Client: The target is the Phage-Barnase-EndoU-ColicinE5/D-RelE like nuclease 3 domain-containing protein from the DPANN group, possibly just one domain of it.

Target sequence: MGIIFEVIDKINRKIHLSMERWSHIRQHHPNVEYSEEVRETLLHPDKIIMDEREGVENCFKYFKHKNQKSRFLKVVVRFLNTNGFVLSAHFVRDIR

Starting minibinder: NKKKKKKRKKRLMRLFRQANALWMRIKALKQQDAAQGSGANAAEIERLMREWRQVAREMQKLLP

Structure prediction before any mutation:
Amino acid sequence: MGIIFEVIDKINRKIHLSMERWSHIRQHHPNVEYSEEVRETLLHPDKIIMDEREGVENCFKYFKHKNQKSRFLKVVVRFLNTNGFVLSAHFVRDIR
Amino acid sequence: NKKKKKKRKKRLMRLFRQANALWMRIKALKQQDAAQGSGANAAEIERLMREWRQVAREMQKLLP
Repeated sequence: MGIIFEVIDKINRKIHLSMERWSHIRQHHPNVEYSEEVRETLLHPDKIIMDEREGVENCFKYFKHKNQKSRFLKVVVRFLNTNGFVLSAHFVRDIR
Repeated sequence: NKKKKKKRKKRLMRLFRQANALWMRIKALKQQDAAQGSGANAAEIERLMREWRQVAREMQKLLP
């Protein structure tokens, strides 16, 4: 039951990142170096796009100082009832 | 500007609650059909999915 962080987004929705999901992100996407990058994307997204999967939203934020071509962090959030949790996060080149 | 932003947030939260209710009902009906090995709720599921998509489109207009 480990939680890395819990945030309230700009429209007052609660979203958390679990230790298990953070481990998954680190294992599959090691260039997501800091959980704070995920946290900042949830708090200050540049864009939010509704996913075709029910209850899923994709939050994007640009990270200017990443030494790589893919500088938008895409954070995938699933909402169950009124609470959300991070499913995954990885860097992409463009918002789509 | 602050009054508009507050109205947008309230509308978004209302739409979010609507989307969640639809999503939960869709999930429950799909689980029921899977447990029974049937398609008894197929028409209702399709109607709710269309409603969910409409709510999602409205949310997309208000999200950043």

Consultant: All the structures and binding outcomes here are computed predictions, not measurements.

Client: Does the binder bind the target better with F16->N, in its first helix?

Consultant: No, it is predicted to bind far worse than the starting design, our incumbent. The binder's F16 rests against the target's R13, F79 and T82, and with asparagine there is no reliable model of the complex. A small polar amide probably cannot replace the broad nonpolar surface that the ring offers this patch.

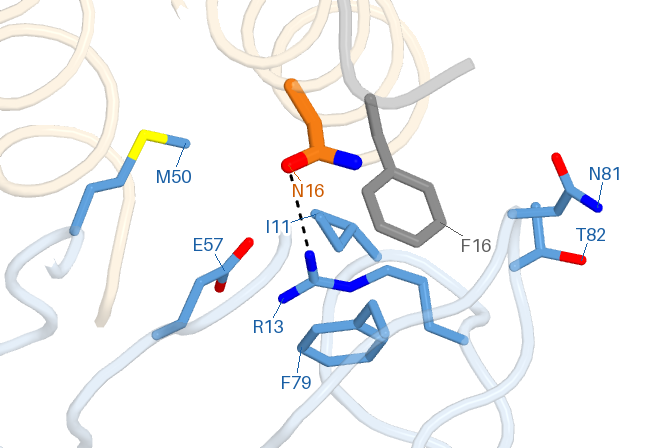
F16->N near the target's R13, F79 and T82, with the old side chain in gray, the new one in orange and target residues in blue. The close-ups each come from a single predicted structure, whose polar contacts are dashed; the text counts only contacts that most of the models share.

Client: Does P64->F, at the binder's C-terminus, compromise binding relative to the incumbent?

Consultant: Yes, severely, according to the prediction. P64 lies against the target's strand residue I48, and their backbones share a hydrogen bond. The phenylalanine candidate finds no dependable binding position. Proline's ring restricts the backbone, so it may hold the tail in shape for that bond.

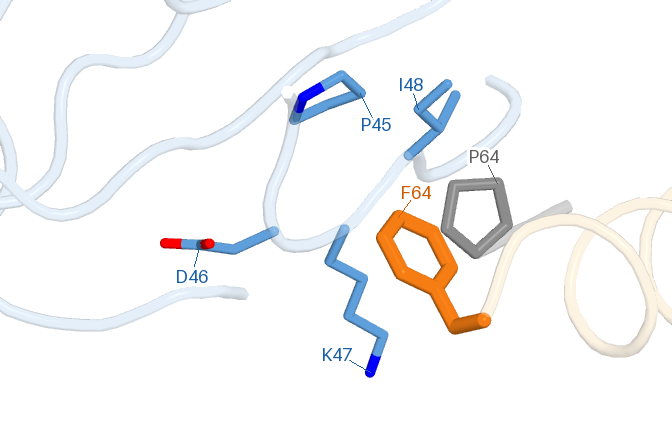
P64->F beside target residues P45 to I48.

Client: Does P64->L improve binding to the target?

Consultant: No, it makes predicted binding much worse. Leucine could in principle keep a nonpolar contact with the target's I48, yet the model cannot place this candidate with confidence. Hydrophobicity alone seems a poor substitute for proline.

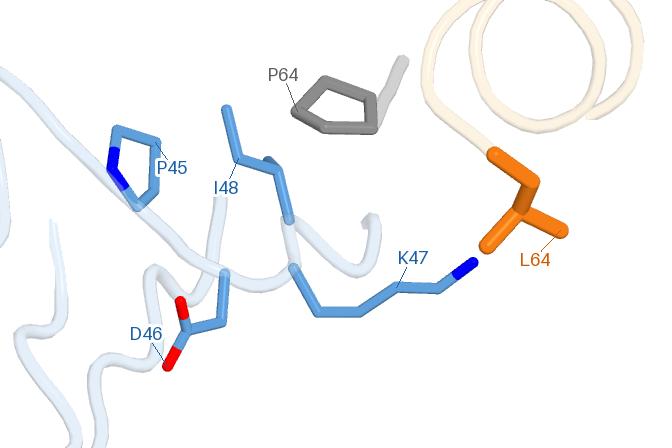
P64->L overlaid on the earlier design's pose, with target residues P45 to I48.

Client: Should I prioritize K9->P, early in the first helix, when choosing which binders to make?

Consultant: There's no particular reason to, as predicted binding is essentially unchanged. K9 hydrogen-bonds to the backbone of the target's K10 and leans on I11, whereas proline only grazes both. Those lysine contacts appear dispensable, and the incumbent stays.

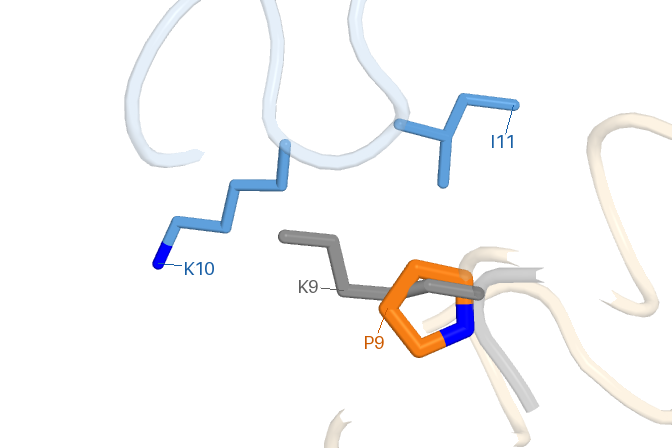
K9->P next to the target's K10 and I11.

Client: I'd welcome your opinion on whether L12->M pushes the binder's affinity up or down.

Consultant: Down, and a long way, in the prediction. L12, in the first helix, sits against the target's I11, and the methionine candidate has no trustworthy pose. Branched leucine may fit better than a flexible, straight chain, but this contact hardly explains so large a loss.

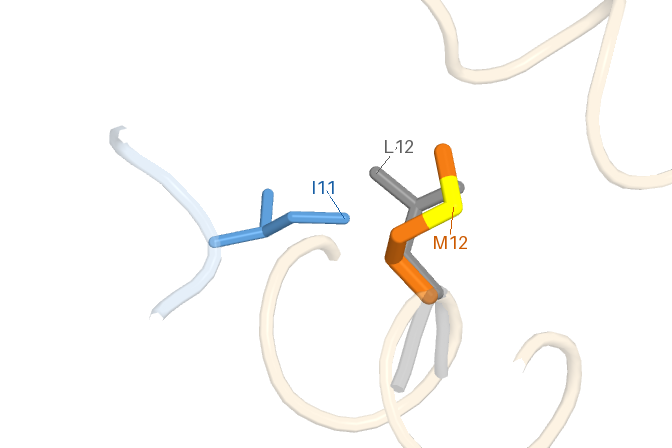
L12->M superimposed on the earlier design's pose, beside the target's I11.

Client: Does the binder do better with W23->Y, further along that helix?

Consultant: No, its modelled binding is far worse. W23 lies against E54 in a target loop, while the tyrosine version cannot be placed reliably. Both residues are aromatic, and the contacts leave the difference unexplained.

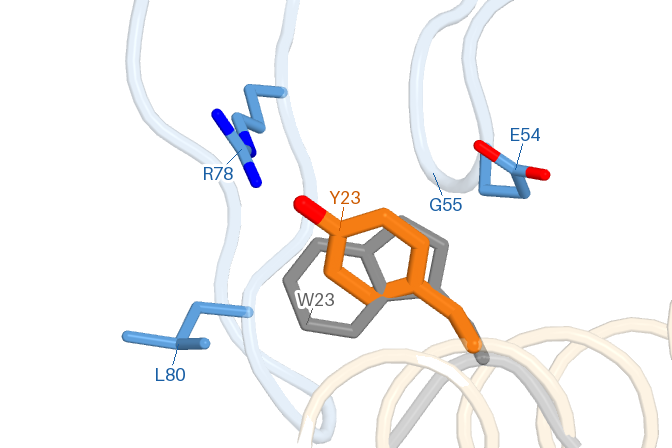
W23->Y laid over the earlier design's pose, with the target's E54, G55, R78 and L80.

Client: Does A56->L, in the second helix, compromise binding?

Consultant: Yes, the predicted loss is large. A56 only brushes the target's M50, and leucine leaves no convincing complex. The binder's M59, Q60 and L63 already gather around M50, so there may be no room for a larger neighbor.

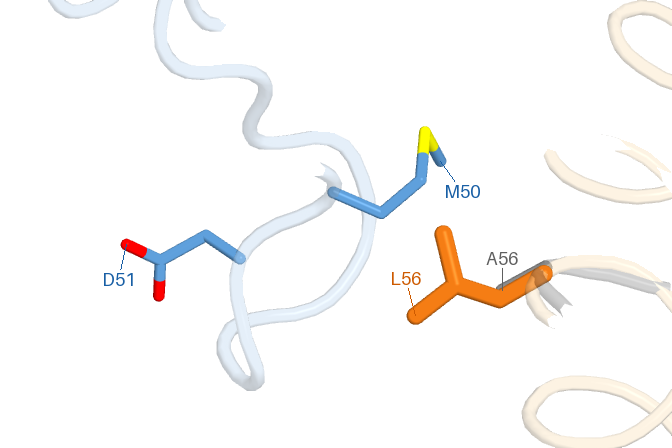
A56->L overlaid on the earlier design's pose, near the target's M50 and D51.

Client: Does P64->Q improve binding?

Consultant: No, it is expected to weaken binding greatly. With glutamine replacing the proline at the target's I48, the pose is again uncertain. Aromatic, aliphatic and polar replacements all fare alike, which points to proline's compact shape or rigidity.

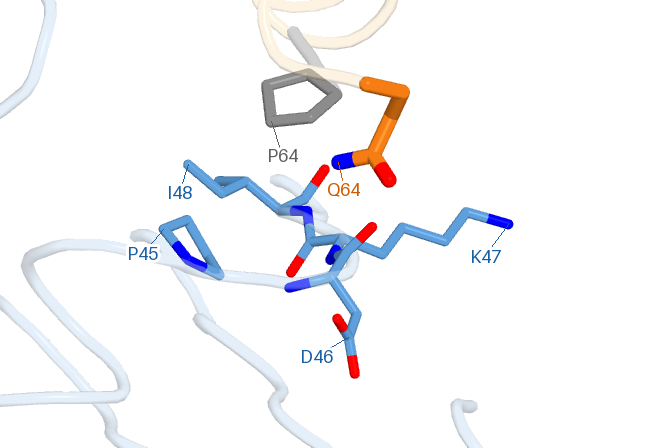
P64->Q alongside the target's P45, D46, K47 and I48.

Client: Should I prioritize W52->Y, in the second helix?

Consultant: Yes, prioritize it, because predicted binding rises. Tryptophan rests on the target's E54. Tyrosine keeps that contact and adds a hydrogen bond to the backbone of the target's G55. The likely benefit is a ring that still covers the loop while its hydroxyl reaches a polar partner. This candidate becomes the incumbent.

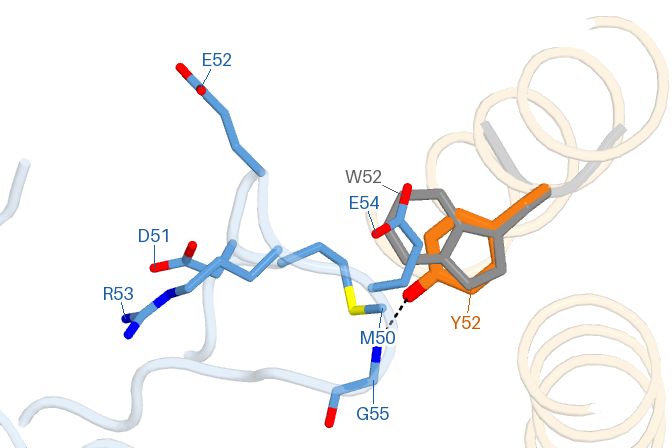
W52->Y with target residues M50 to G55.

Client: Which way does W23->S push affinity?

Consultant: Up, the prediction says. Serine still touches the target's E54, as tryptophan does, so the contacts offer no clear cause. Perhaps shedding a bulky ring lets the helix settle against the loop. That isn't a simple size rule, since tyrosine does far worse than the larger tryptophan, albeit in a binder that still has W52. The new incumbent carries S23 and Y52.

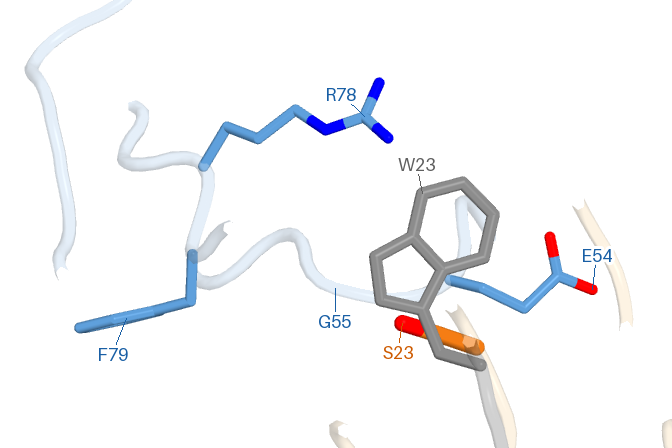
W23->S near the target's E54, G55, R78 and F79.

Client: Is the binder better with Q60->W, late in the second helix?

Consultant: No, it is predicted to be much worse. Q60 hydrogen-bonds to the backbone of the target's I48 and M50 and also nestles against M50. The tryptophan candidate binds in a different pose, with W60 touching the target's K10, I11, P45 and I48. Glutamine's amide can both donate and accept hydrogen bonds, which suits an exposed strand edge. The indole only donates, so the binder probably loses an anchor.

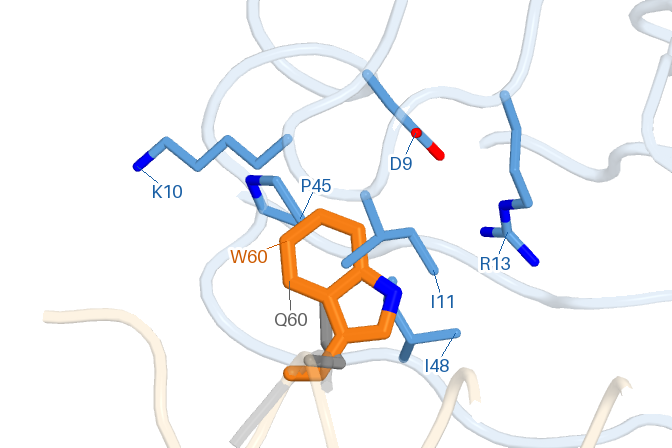
Q60->W with the old binder overlaid on the new pose, showing the target's K10, I11, P45 and I48.

Client: Does K9->F compromise binding relative to the incumbent?

Consultant: Yes, computed binding falls. Phenylalanine touches the target's I11 and N12 but gives up lysine's hydrogen bond to the K10 backbone. Elsewhere, the binder's N20 gains a hydrogen bond to the backbone of the target's T82, and the binder's K27 no longer sits close to the similarly charged target residue R78. Both shifts look helpful, and proline loses the K10 bond without penalty, so the contacts don't account for the decline.

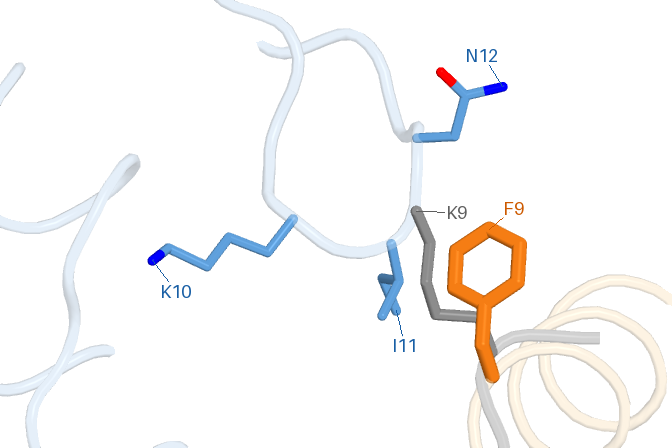
K9->F beside the target's K10, I11 and N12.

Client: Does N20->D, in the first helix, improve binding?

Consultant: Yes, the prediction improves. In the incumbent, N20 simply touches the target's T82. Aspartate lies against both N81 and T82 and hydrogen-bonds to the backbone of each. A carboxylate is a good acceptor for a loop's backbone NH groups, which plausibly secures the helix. In addition, the binder's S23 now hydrogen-bonds to the backbone of the target's G55, and its M24 and K27 meet the target's L80. D20 joins S23 and Y52 in the incumbent.

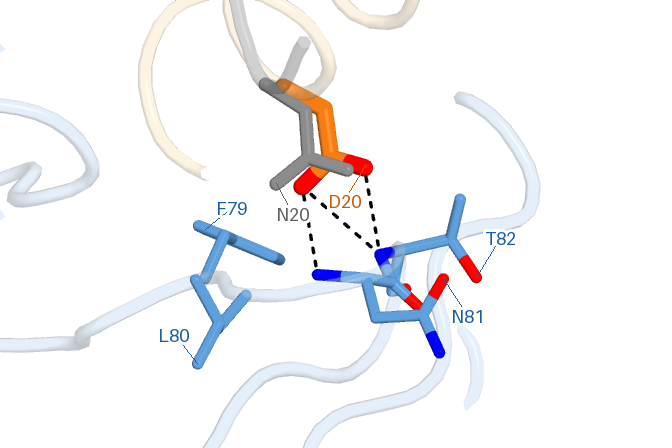
N20->D with the target's F79, L80, N81 and T82.

Client: Should I prioritize I26->L, also in the first helix?

Consultant: Not especially, since expected binding is about the same. Both isomers rest against the target's E54, which seems indifferent to where the side chain branches. The incumbent keeps I26.

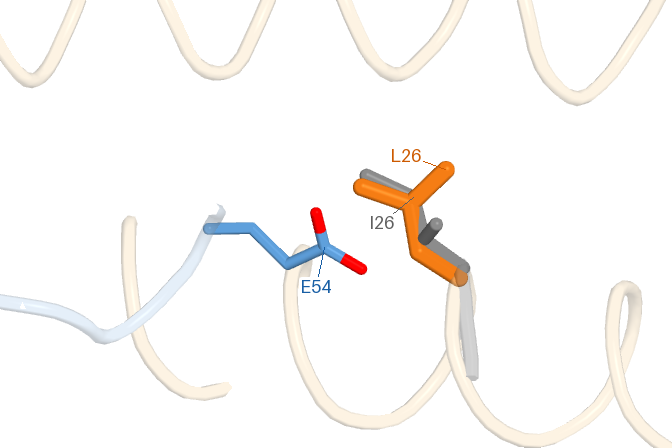
I26->L next to the target's E54.

Client: What's your view on Q60->Y: does affinity go up or down?

Consultant: Sharply down, as modelled. Glutamine's hydrogen bonds to the backbone of the target's I48 and M50 give way to no credible pose. As with tryptophan, a bulky ring probably cannot reproduce the amide's reach and geometry, even when it carries a polar group.

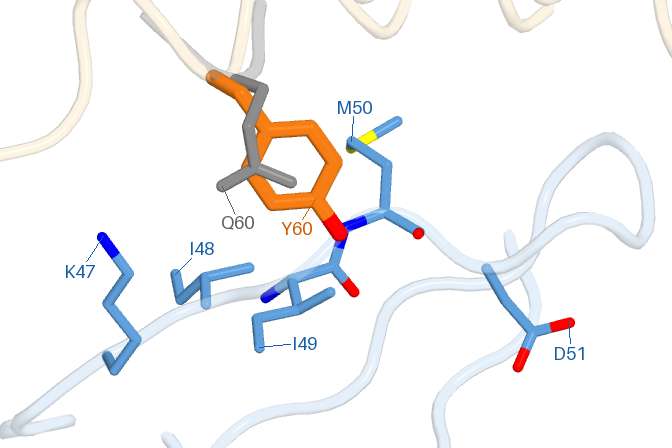
Q60->Y superimposed on the earlier design's pose, with target residues K47 to D51.

Client: Does the binder bind better with A56->I?

Consultant: No, far worse in the prediction. In this incumbent, A56 sits directly against the target's M50, and isoleucine leaves the binder's placement uncertain. Together with the leucine result, that suggests a space suited to a methyl group and too tight for these larger chains.

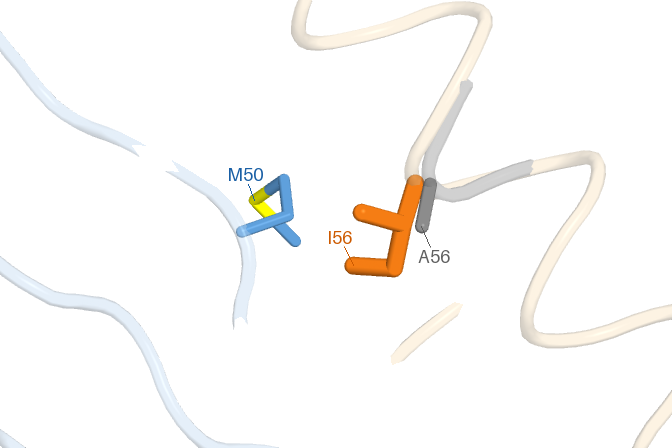
A56->I laid over the earlier design's pose, beside the target's M50.

Client: Does K9->L compromise binding?

Consultant: No, it is predicted to roughly match the incumbent. By now K9 only leans on the target's I11, and leucine does the same. The positive charge seems unnecessary here, but removing it brings no gain, so K9 stays.

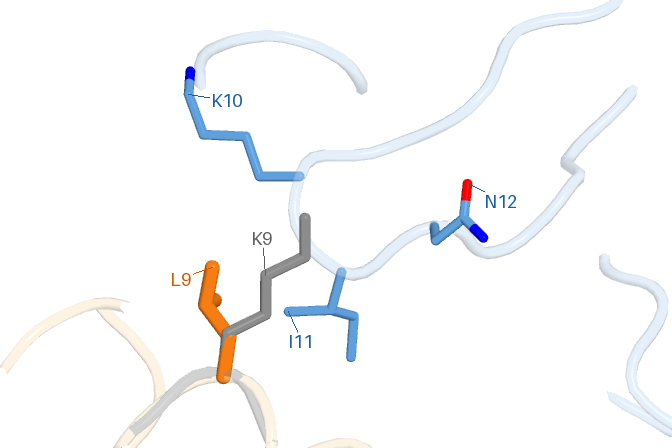
K9->L near the target's K10, I11 and N12.

Client: Which design comes out best overall?

Consultant: The one combining W52->Y, W23->S and N20->D. Its modelled interface is confident, and it is predicted to bind far better than the starting design.

Final sequence: NKKKKKKRKKRLMRLFRQADALSMRIKALKQQDAAQGSGANAAEIERLMREYRQVAREMQKLLP

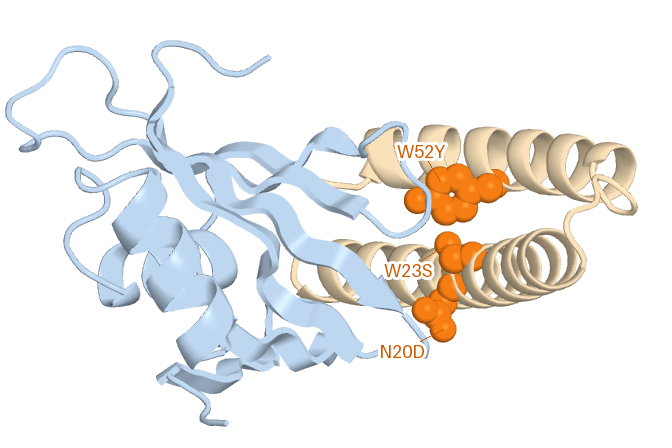
The whole final complex, with the target in pale blue, the binder in pale orange and the side chains that differ from the start as orange spheres.

Client: What does this target want from a binder?

Consultant: The predictions favor compact polar side chains that reach its backbone, supported by closely fitted nonpolar contacts. On the binder's first helix, they favor aspartate at 20 for the target's N81 and T82, and serine at 23 for its G55. They also favor keeping F16 against the target's R13, F79 and T82, and L12 against its I11.

On the binder's second helix and tail, they favor tyrosine at 52 for the target's E54 and G55, a small alanine at 56 against its M50, glutamine at 60 for the backbone of I48 and M50, and proline at 64 beside I48. The binder's M59 and L63 add contacts around the target's M50, and its K30 forms a salt bridge with the target's E54, though no candidate tests these three.

The predictions argue against larger branched residues at binder position 56, aromatics at 60 and replacing P64, as well as F16->N, K9->F and the seemingly mild L12->M and W23->Y. There is some latitude at 9, where proline and leucine are tolerated, and at 26, where leucine serves as well as isoleucine.